# Shaping a minibinder around a loop phenylalanine in a TfoX domain

A phenylalanine sits in a loop of the target, a bacterial TfoX N-terminal domain-containing protein, and the starting 86-residue minibinder surrounds it with a loop and two helices. All structures and binding effects here are model predictions, so experiments might show something different.

Target sequence: MDKAIEGFHDYVMNDVLGDVRGVTSKKMFGGYGIYKNGTIFALIVDNGELYFKVDEELKEKFKKAGSEPFVYTGHKTKKATEMPYWLLPEKVMEDPDELQEWVEDSVAVSKKSKK

Starting binder: SYVERFAALLKRAAELEPGFRIKPILGSKPITFDELIEEVRDHAAQASEFKEIAKPMVEDALEEVPLPDELKEEIIRVMEAIIRGQ

In silico complex, binder last:
């Protein structure tokens, strides 16, 4: 389990985001937070999925691409909380030029919510 | 600081309910209140991360754990102060 998530983390950092400048990661709450120049913009969940931060406007772009939100379900309550992070579409993950655009979009969203 | 106050309140929760387990927001392995304290100290410096990531997990735990209402209310109040950047 731990080695599988580490492998996905390495794939994301070295391959998917390998040409994106200023990207770092930090272990958090069972997965990873991913930052560009100190601004968080993405999450890795221990199920091997990569989610990008969105706001109400940006999530429509993700919806059109067939994406879904990350949903946290509590341990005993089973109460679902929709997180403002949406699954990065695989076709975007595989297209370096489009990926750069989506990274910049999510970083911009994150900068606006830092206030 | 409010982060240290929050950690102290979670430590009280850990003393009252040492066996209680919390599902971490990005993972499947349940954690204790003591483990949550460590995560909070690592990540509470940015209010937005705390608001978006820690808060749903803490609120879920507080709905289930048999703690005094007064302690739960104080935990929530201090958490909101951290989110406001105080």
């Amino acid at each position: 389990m731990d080695k599988a998530i580490e492998g996905f983390h390495d794939y994301v950092m070295n391959d998917v985001l390998g040409d994106v400048r200023g990207v770092t990661s930090k272990k958090m709450f069972g997965g990873y937070g991913i930052y560009k120049n100190g601004t968080i913009f993405a999450l890795i969940v221990d199920n091997g999925e990569l989610y990008f931060k969105v706001d109400e406007e940006l999530k429509e772009k993700f919806k059109k691409a067939g994406s879904e939100p990350f949903v946290y379900t509590g341990h005993k309550t089973k109460k679902a909380t929709e997180m403002p992070y949406w699954l990065l579409p695989e076709k975007v993950m595989e297209d370096p030029d489009e990926l750069q655009e989506w990274v910049e979009d999510s970083v911009a969203v994150s900068k606006k919510s830092k206030k | 600081s409010y982060v240290e106050r929050f950690a102290a309140l979670l430590k009280r929760a850990a003393e009252l309910e040492p066996g209680f387990r919390i599902k971490p927001i990005l993972g499947s392995k349940p954690i204790t209140f003591d483990e949550l304290i460590e995560e909070v100290r690592d990540h509470a410096a940015q209010a937005s991360e705390f608001k978006e990531i820690a808060k749903p997990m803490v609120e879920d735990a507080l709905e289930e754990v048999p703690l005094p209402d007064e302690l739960k209310e104080e935990i929530i109040r201090v958490m909101e102060a951290i989110i406001r950047g105080q």

That phenylalanine is the target's Phe29. Every substitution below is in the binder, and each round is compared with the reference, meaning the best design so far.

## Round 1: Leu26→Glu and Ser48→Gln

Leu26, in the binder's loop, lies against target Met28, Gly31, Leu43, Val45 and Phe70, with backbone hydrogen bonds to Phe29 and Asp46. Ser48, in helix 3, grazes target Lys114. For binding, the pair is predicted to be strongly detrimental, and the reference stays. Glu26 only brushes target Asp46, and Gln48 has no lasting partner. A carboxylate probably suits this greasy pocket poorly.

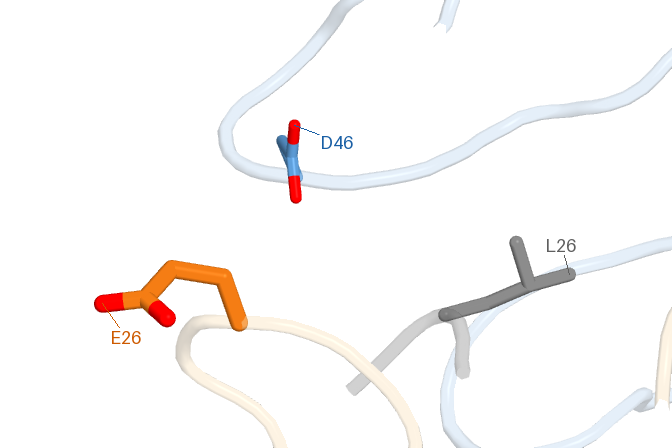
Leu26→Glu near target Asp46, with the old side chain gray (overlaid on the new pose), the new one orange and target residues blue. Here and below, any dashes link polar atoms that lie close in one sampled model; a bond that most other predictions lack is treated as absent in the text.

## Round 2: Pro30→Gln and Met57→Trp

Loop residue Pro30 skims target His75, while Met57 in helix 3 rests on target Phe29. The modelled effect is a looser hold, so neither is kept. Trp57 still meets Phe29, Gln30 makes no steady contact, and binder Lys23 loses target Tyr72. Extra bulk or a more flexible loop could be responsible.

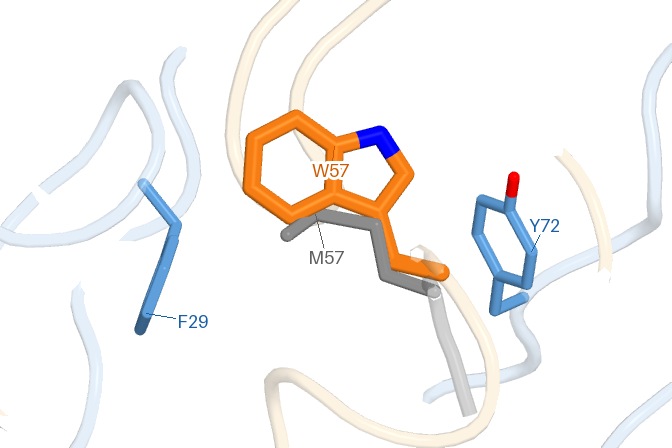
Met57→Trp with target Phe29 and Tyr72.

## Round 3: Pro24→Leu and Glu52→Arg

Pro24, in the loop, touches target Phe29. Glu52, in helix 3, forms a salt bridge with target Lys53, hydrogen-bonds to Tyr85 and leans on Pro84. With these substitutions, recognition is expected to deteriorate, and both are dropped. Leu24 adds target Gly30, but Arg52 merely grazes Met83. A positive charge plausibly fits badly beside the target's lysine.

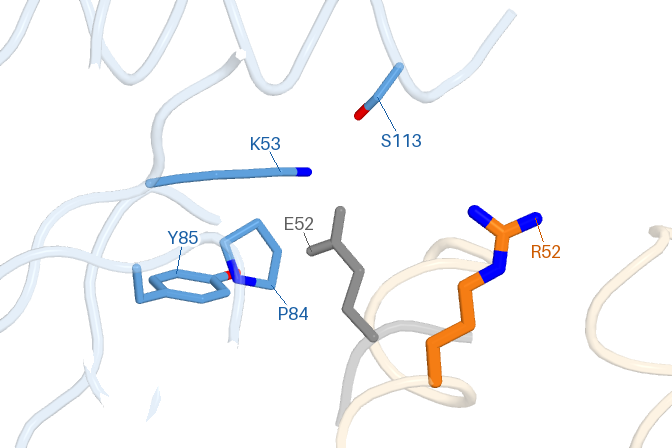
Glu52→Arg with target Lys53, Pro84, Tyr85 and Ser113.

## Round 4: Ile25→Val and Ser48→Val

Loop residue Ile25 contacts target Phe29, Tyr72 and Met83, and Ser48 hardly reaches Lys114. Predicted binding improves, making this the new reference. Val25 sits against target Phe70 and Tyr72, Val48 packs against Lys114, and binder Leu26 gains side-chain packing with Phe29. Valine may suit the lysine's hydrocarbon stem, though either substitution could explain the gain.

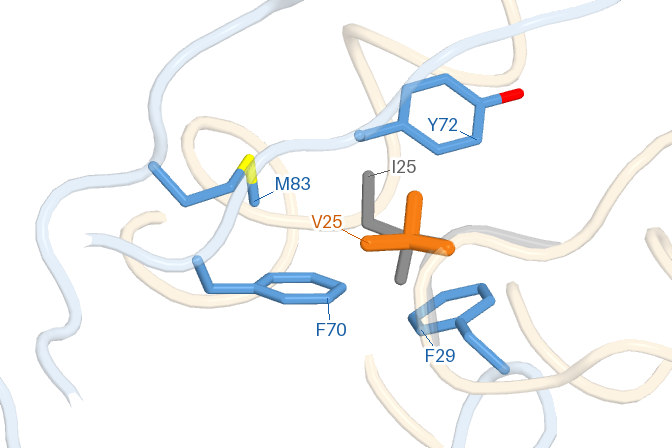
Ile25→Val with target Phe29, Phe70, Tyr72 and Met83.

## Round 5: Val25→Pro and Glu49→Val

Val25 touches target Phe70 and Tyr72. Binder Glu49, in helix 3, lies against target Met28, Tyr35 and Ile40 and hydrogen-bonds to Tyr35. Applied to the reference, the pair favors binding in the model, and both are carried forward. Pro25 meets target Phe29, Tyr72 and Met83, Val49 meets Met28 and Phe29, and binder Gln46 takes over the bond to Tyr35. Proline may steady the loop while valine matches its nonpolar neighbors.

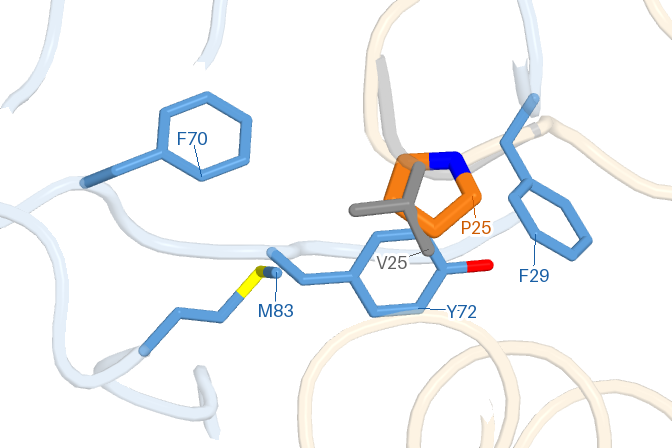
Val25→Pro with target Phe29, Phe70, Tyr72 and Met83.

## Round 6: Ser28→Ala, Glu39→Asp and Pro56→Gly

Loop residue Ser28 hydrogen-bonds to target Asp46 through both backbone and side chain. Glu39, in helix 2, contacts target Met28 and Phe29, bonding to the latter's backbone. Pro56, in helix 3, rests on target Tyr72 and Thr81. The trio is computed to be detrimental and is discarded. Asp39 preserves its contacts, but Ala28 keeps only the backbone bond and Gly56 scarcely reaches Tyr72. The missing hydroxyl and ring are the likelier costs.

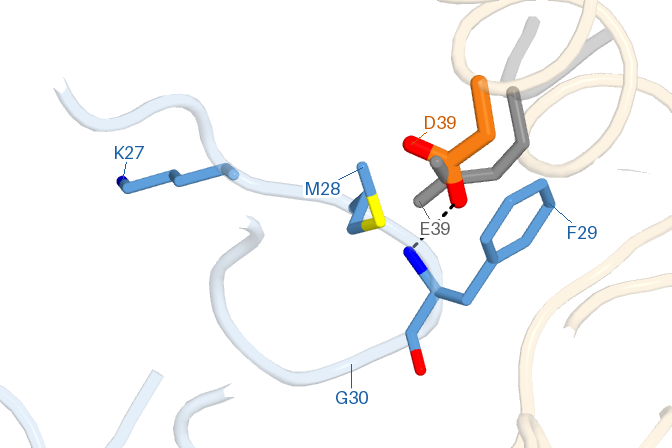
Glu39→Asp with target Lys27, Met28, Phe29 and Gly30.

## Round 7: Arg21→Leu and Glu52→Phe

Loop residue Arg21 has no steady partner, while Glu52 engages target Lys53, Pro84 and Tyr85. The predicted hold is looser, so the reference stands. Leu21 also stays clear of the target. Phe52 lies against Lys53 and Pro84, but that packing apparently cannot replace the salt bridge and hydrogen bond.

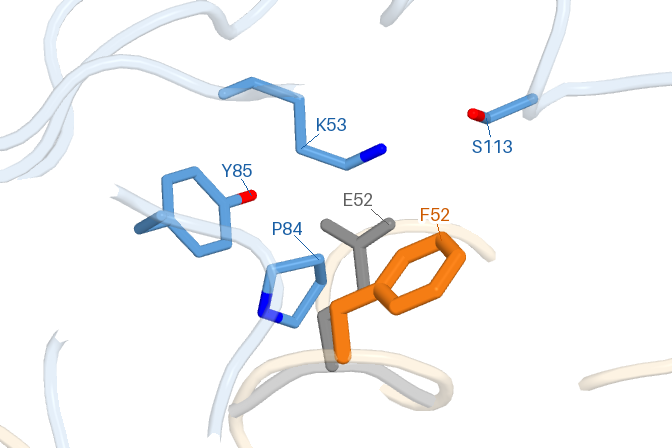
Glu52→Phe with target Lys53, Pro84, Tyr85 and Ser113.

## Round 8: Glu52→Leu and Ala54→Arg

Glu52 has its polar links to target Lys53 and Tyr85, and Ala54, also in helix 3, nestles against Phe29. Should both change, recognition is expected to deteriorate sharply, so neither is adopted. Leu52 turns to target Leu43 and Met83, and Arg54 to Thr81 and Met83. These new partners suggest that the helix shifts, having lost an acid and gained bulk beside Phe29.

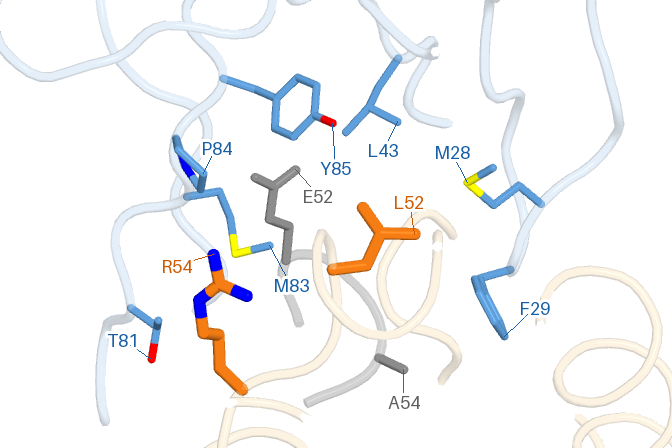
Glu52→Leu and Ala54→Arg with target Phe29, Leu43, Thr81 and Met83.

## Round 9: Leu26→Lys and Asp42→His

Leu26 fills its nonpolar pocket, and Asp42, in helix 2, hydrogen-bonds through its backbone to target Lys26. Modelled binding deteriorates greatly, leaving the reference in place. The binder's new Lys26 forms a salt bridge with target Glu49 and retains Phe70, but loses its other packing and its backbone bonds. His42 hardly touches the target's Lys26. Either charge at position 26 seems a poor exchange for leucine.

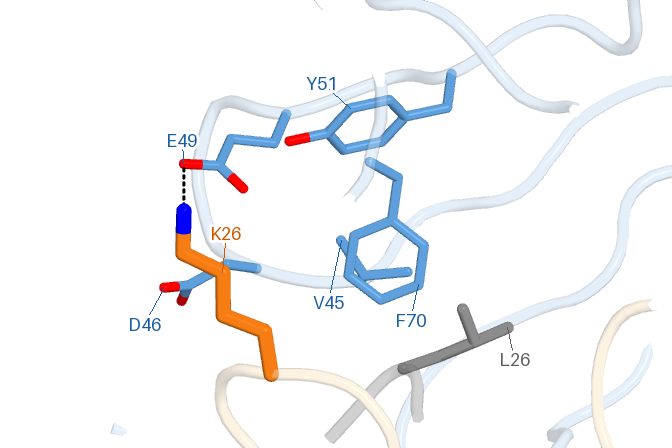
Leu26→Lys, overlaid on the new pose, with target Val45, Asp46, Glu49 and Phe70.

## Round 10: Ile22→Asn and Val48→Thr

Loop residue Ile22 has no regular partner, and Val48 here only skims target Ile40, Lys53 and Ser113. The pair is predicted to be about binding-neutral and is not retained. Asn22 hydrogen-bonds to the backbone of target His75, while Thr48 brushes Lys53, Ser113 and Lys114. Threonine's valine-like shape may make it tolerable.

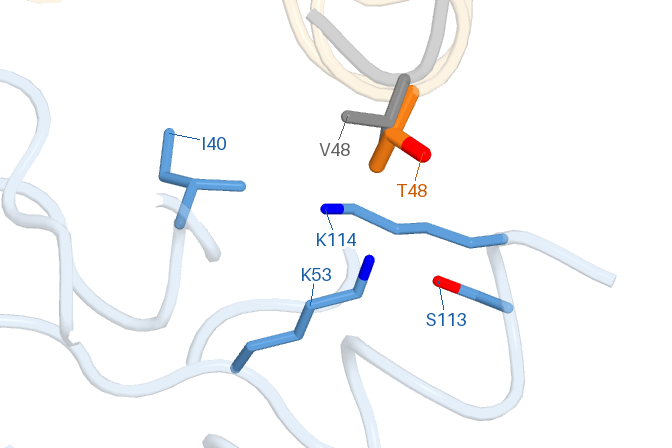
Val48→Thr with target Ile40, Lys53, Ser113 and Lys114.

## Round 11: Leu26→Gln and Ser28→Ala

Leu26 occupies the pocket by target Leu43, Val45 and Phe70, and Ser28 bonds to Asp46. For binding, the pair is computed to be detrimental, and the reference holds. Gln26 keeps its backbone bonds and adds hydrogen bonds to the backbones of target Tyr32 and Ile44, but loses Phe70. Ala28 again gives up the side-chain bond to Asp46. Burying an amide may cost more than its bonds repay, though the serine's loss could also explain the result.

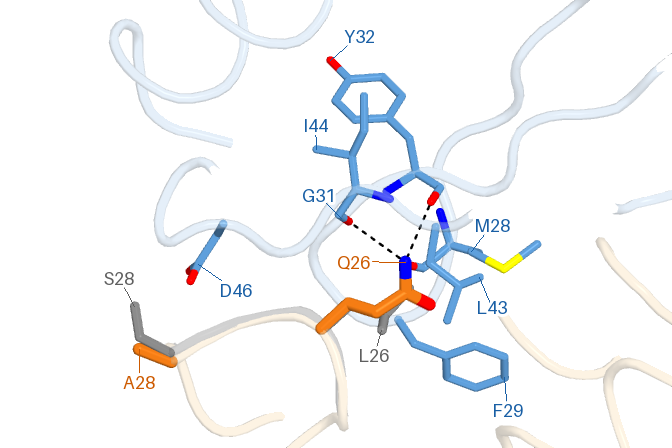
Leu26→Gln and Ser28→Ala with target Phe29, Tyr32, Leu43, Ile44 and Asp46.

## Round 12: Lys23→His and Glu63→Leu

Loop residue Lys23 bonds through its backbone to target Tyr72, and Glu63, in helix 3, now has no steady contact. The modelled hold is neither appreciably tighter nor looser, so the reference continues. His23 keeps the bond and meets target His75, while Leu63 reaches Thr77. Slightly reduced packing at binder positions 25 and 26 may offset these additions.

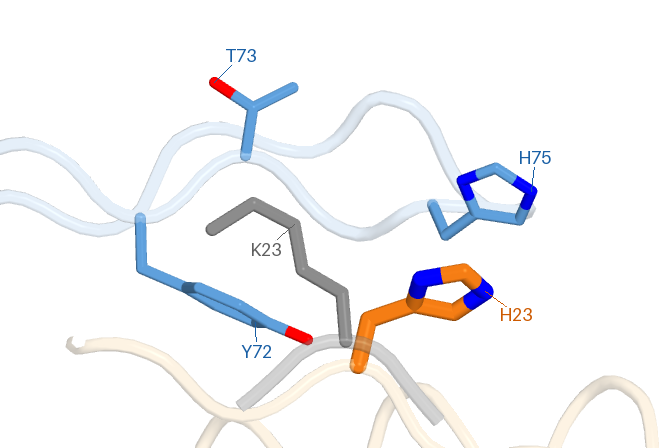
Lys23→His with target Tyr72, Thr73 and His75.

## Round 13: Glu52→Asp and Asp60→Asn

Glu52 engages target Lys53, Pro84 and Tyr85. Asp60, further along helix 3, touches target Tyr72 and Gly74 and bonds to the His75 backbone. With both replaced, recognition is expected to improve, and this becomes the reference. Asp52 keeps all the glutamate's interactions, whereas Asn60 retains only Tyr72. Binder Val48 settles against target Ile40, Lys53 and Ser113, so the shorter acid may draw the helix closer, although its effect is not isolated.

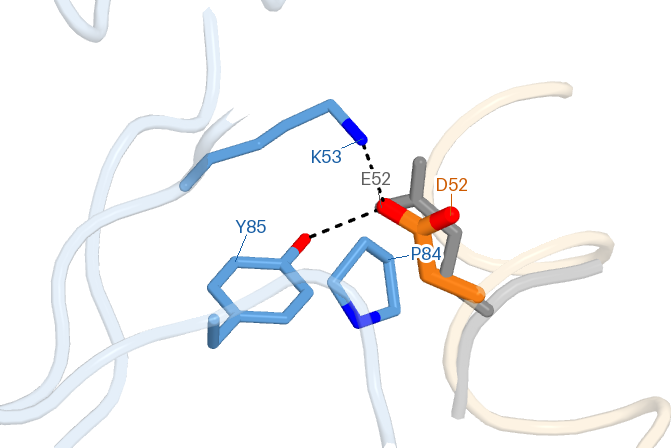
Glu52→Asp with target Lys53, Pro84 and Tyr85.

## Round 14: Lys29→Arg, Asp42→Glu and Phe50→Met

In the current reference, binder Lys29 (loop), Asp42 (helix 2) and Phe50 (helix 3) all lack steady target contacts. Predicted binding improves, and all three are carried forward. Glu42 forms a salt bridge with target Lys26, and binder Lys51 bonds to the backbone of target Ser113. Glutamate's longer reach is an appealing explanation, but Arg29 and Met50, still without partners, could help indirectly.

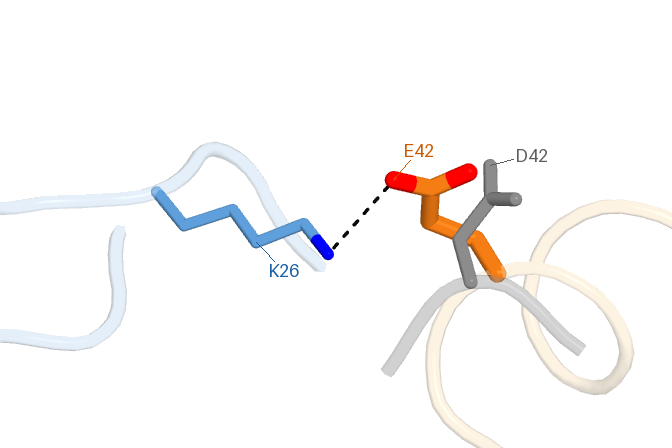
Asp42→Glu with target Lys26.

## Round 15: Pro25→Ile and Val49→Glu

Pro25 rests on target Tyr72, and Val49 on Met28, Phe29 and Ile40. Restoring the starting residues disfavors binding in the model, so the reference is kept. Ile25 touches target Phe70, Tyr72 and Met83. Binder Glu49 reclaims target Tyr35 from binder Gln46 but leaves Phe29, and binder Gly27 loses its backbone bond to Phe29. The fit around the phenylalanine probably outweighs isoleucine's wider reach.

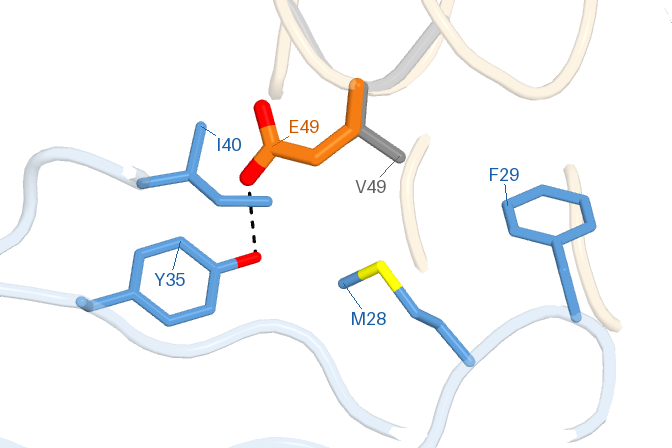
Val49→Glu with target Met28, Phe29, Tyr35 and Ile40.

## Round 16: Pro24→Leu and Val48→Ala

Pro24 touches target Phe29, while Val48 sits among Ile40, Lys53 and Lys114. The pair is predicted to be strongly detrimental and is set aside. Leu24 again adds target Gly30, but Ala48 has no lasting contact, and binder Gly27 loses its bond to Phe29. Alanine is probably too small, and removing the proline may unsettle the loop.

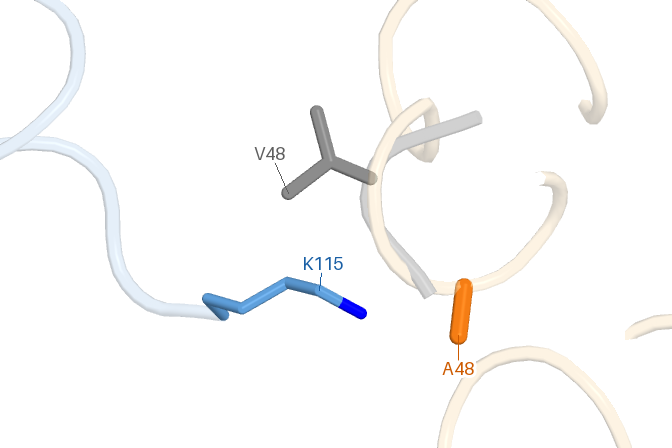
Val48→Ala, overlaid on the new pose, near target Lys115.

## What this target wants

The best design is the one from round 14, with far better predicted binding than the start and a confidently modelled interface. It carries Ile25→Pro, Lys29→Arg, Asp42→Glu, Ser48→Val, Glu49→Val, Phe50→Met, Glu52→Asp and Asp60→Asn.

Final binder: SYVERFAALLKRAAELEPGFRIKPPLGSRPITFDELIEEVREHAAQAVVMKDIAKPMVENALEEVPLPDELKEEIIRVMEAIIRGQ

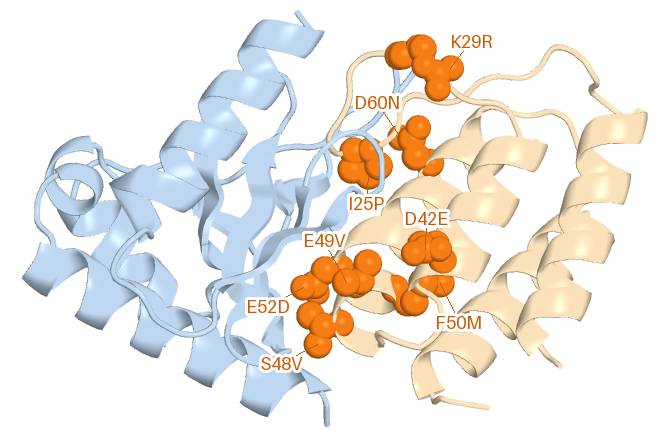
The final complex, with the target pale blue, the binder pale orange and side chains that differ from the start as orange spheres.

Because substitutions came in groups, the preferences at single positions are inferences. The predictions favor enclosing target Phe29 with the binder's nonpolar Pro24, Val49, Ile53, Ala54 and Met57, helped by Glu39 and His43. In the binder's loop, they favor prolines at 24 and 25, leucine at 26 for the pocket lined by target Leu43, Val45 and Phe70, and serine at 28 to bond with target Asp46.

Around that core, the predictions favor binder acids facing target lysines, with Asp52 opposite Lys53 and Glu42 opposite Lys26. Binder position 48 appears to suit a compact branched side chain, valine or threonine. They disfavor designs with a charged or polar residue at binder position 26, a basic or hydrophobic one at 52, alanine at 48, or added bulk at 24, 54 or 57 beside the target's phenylalanine.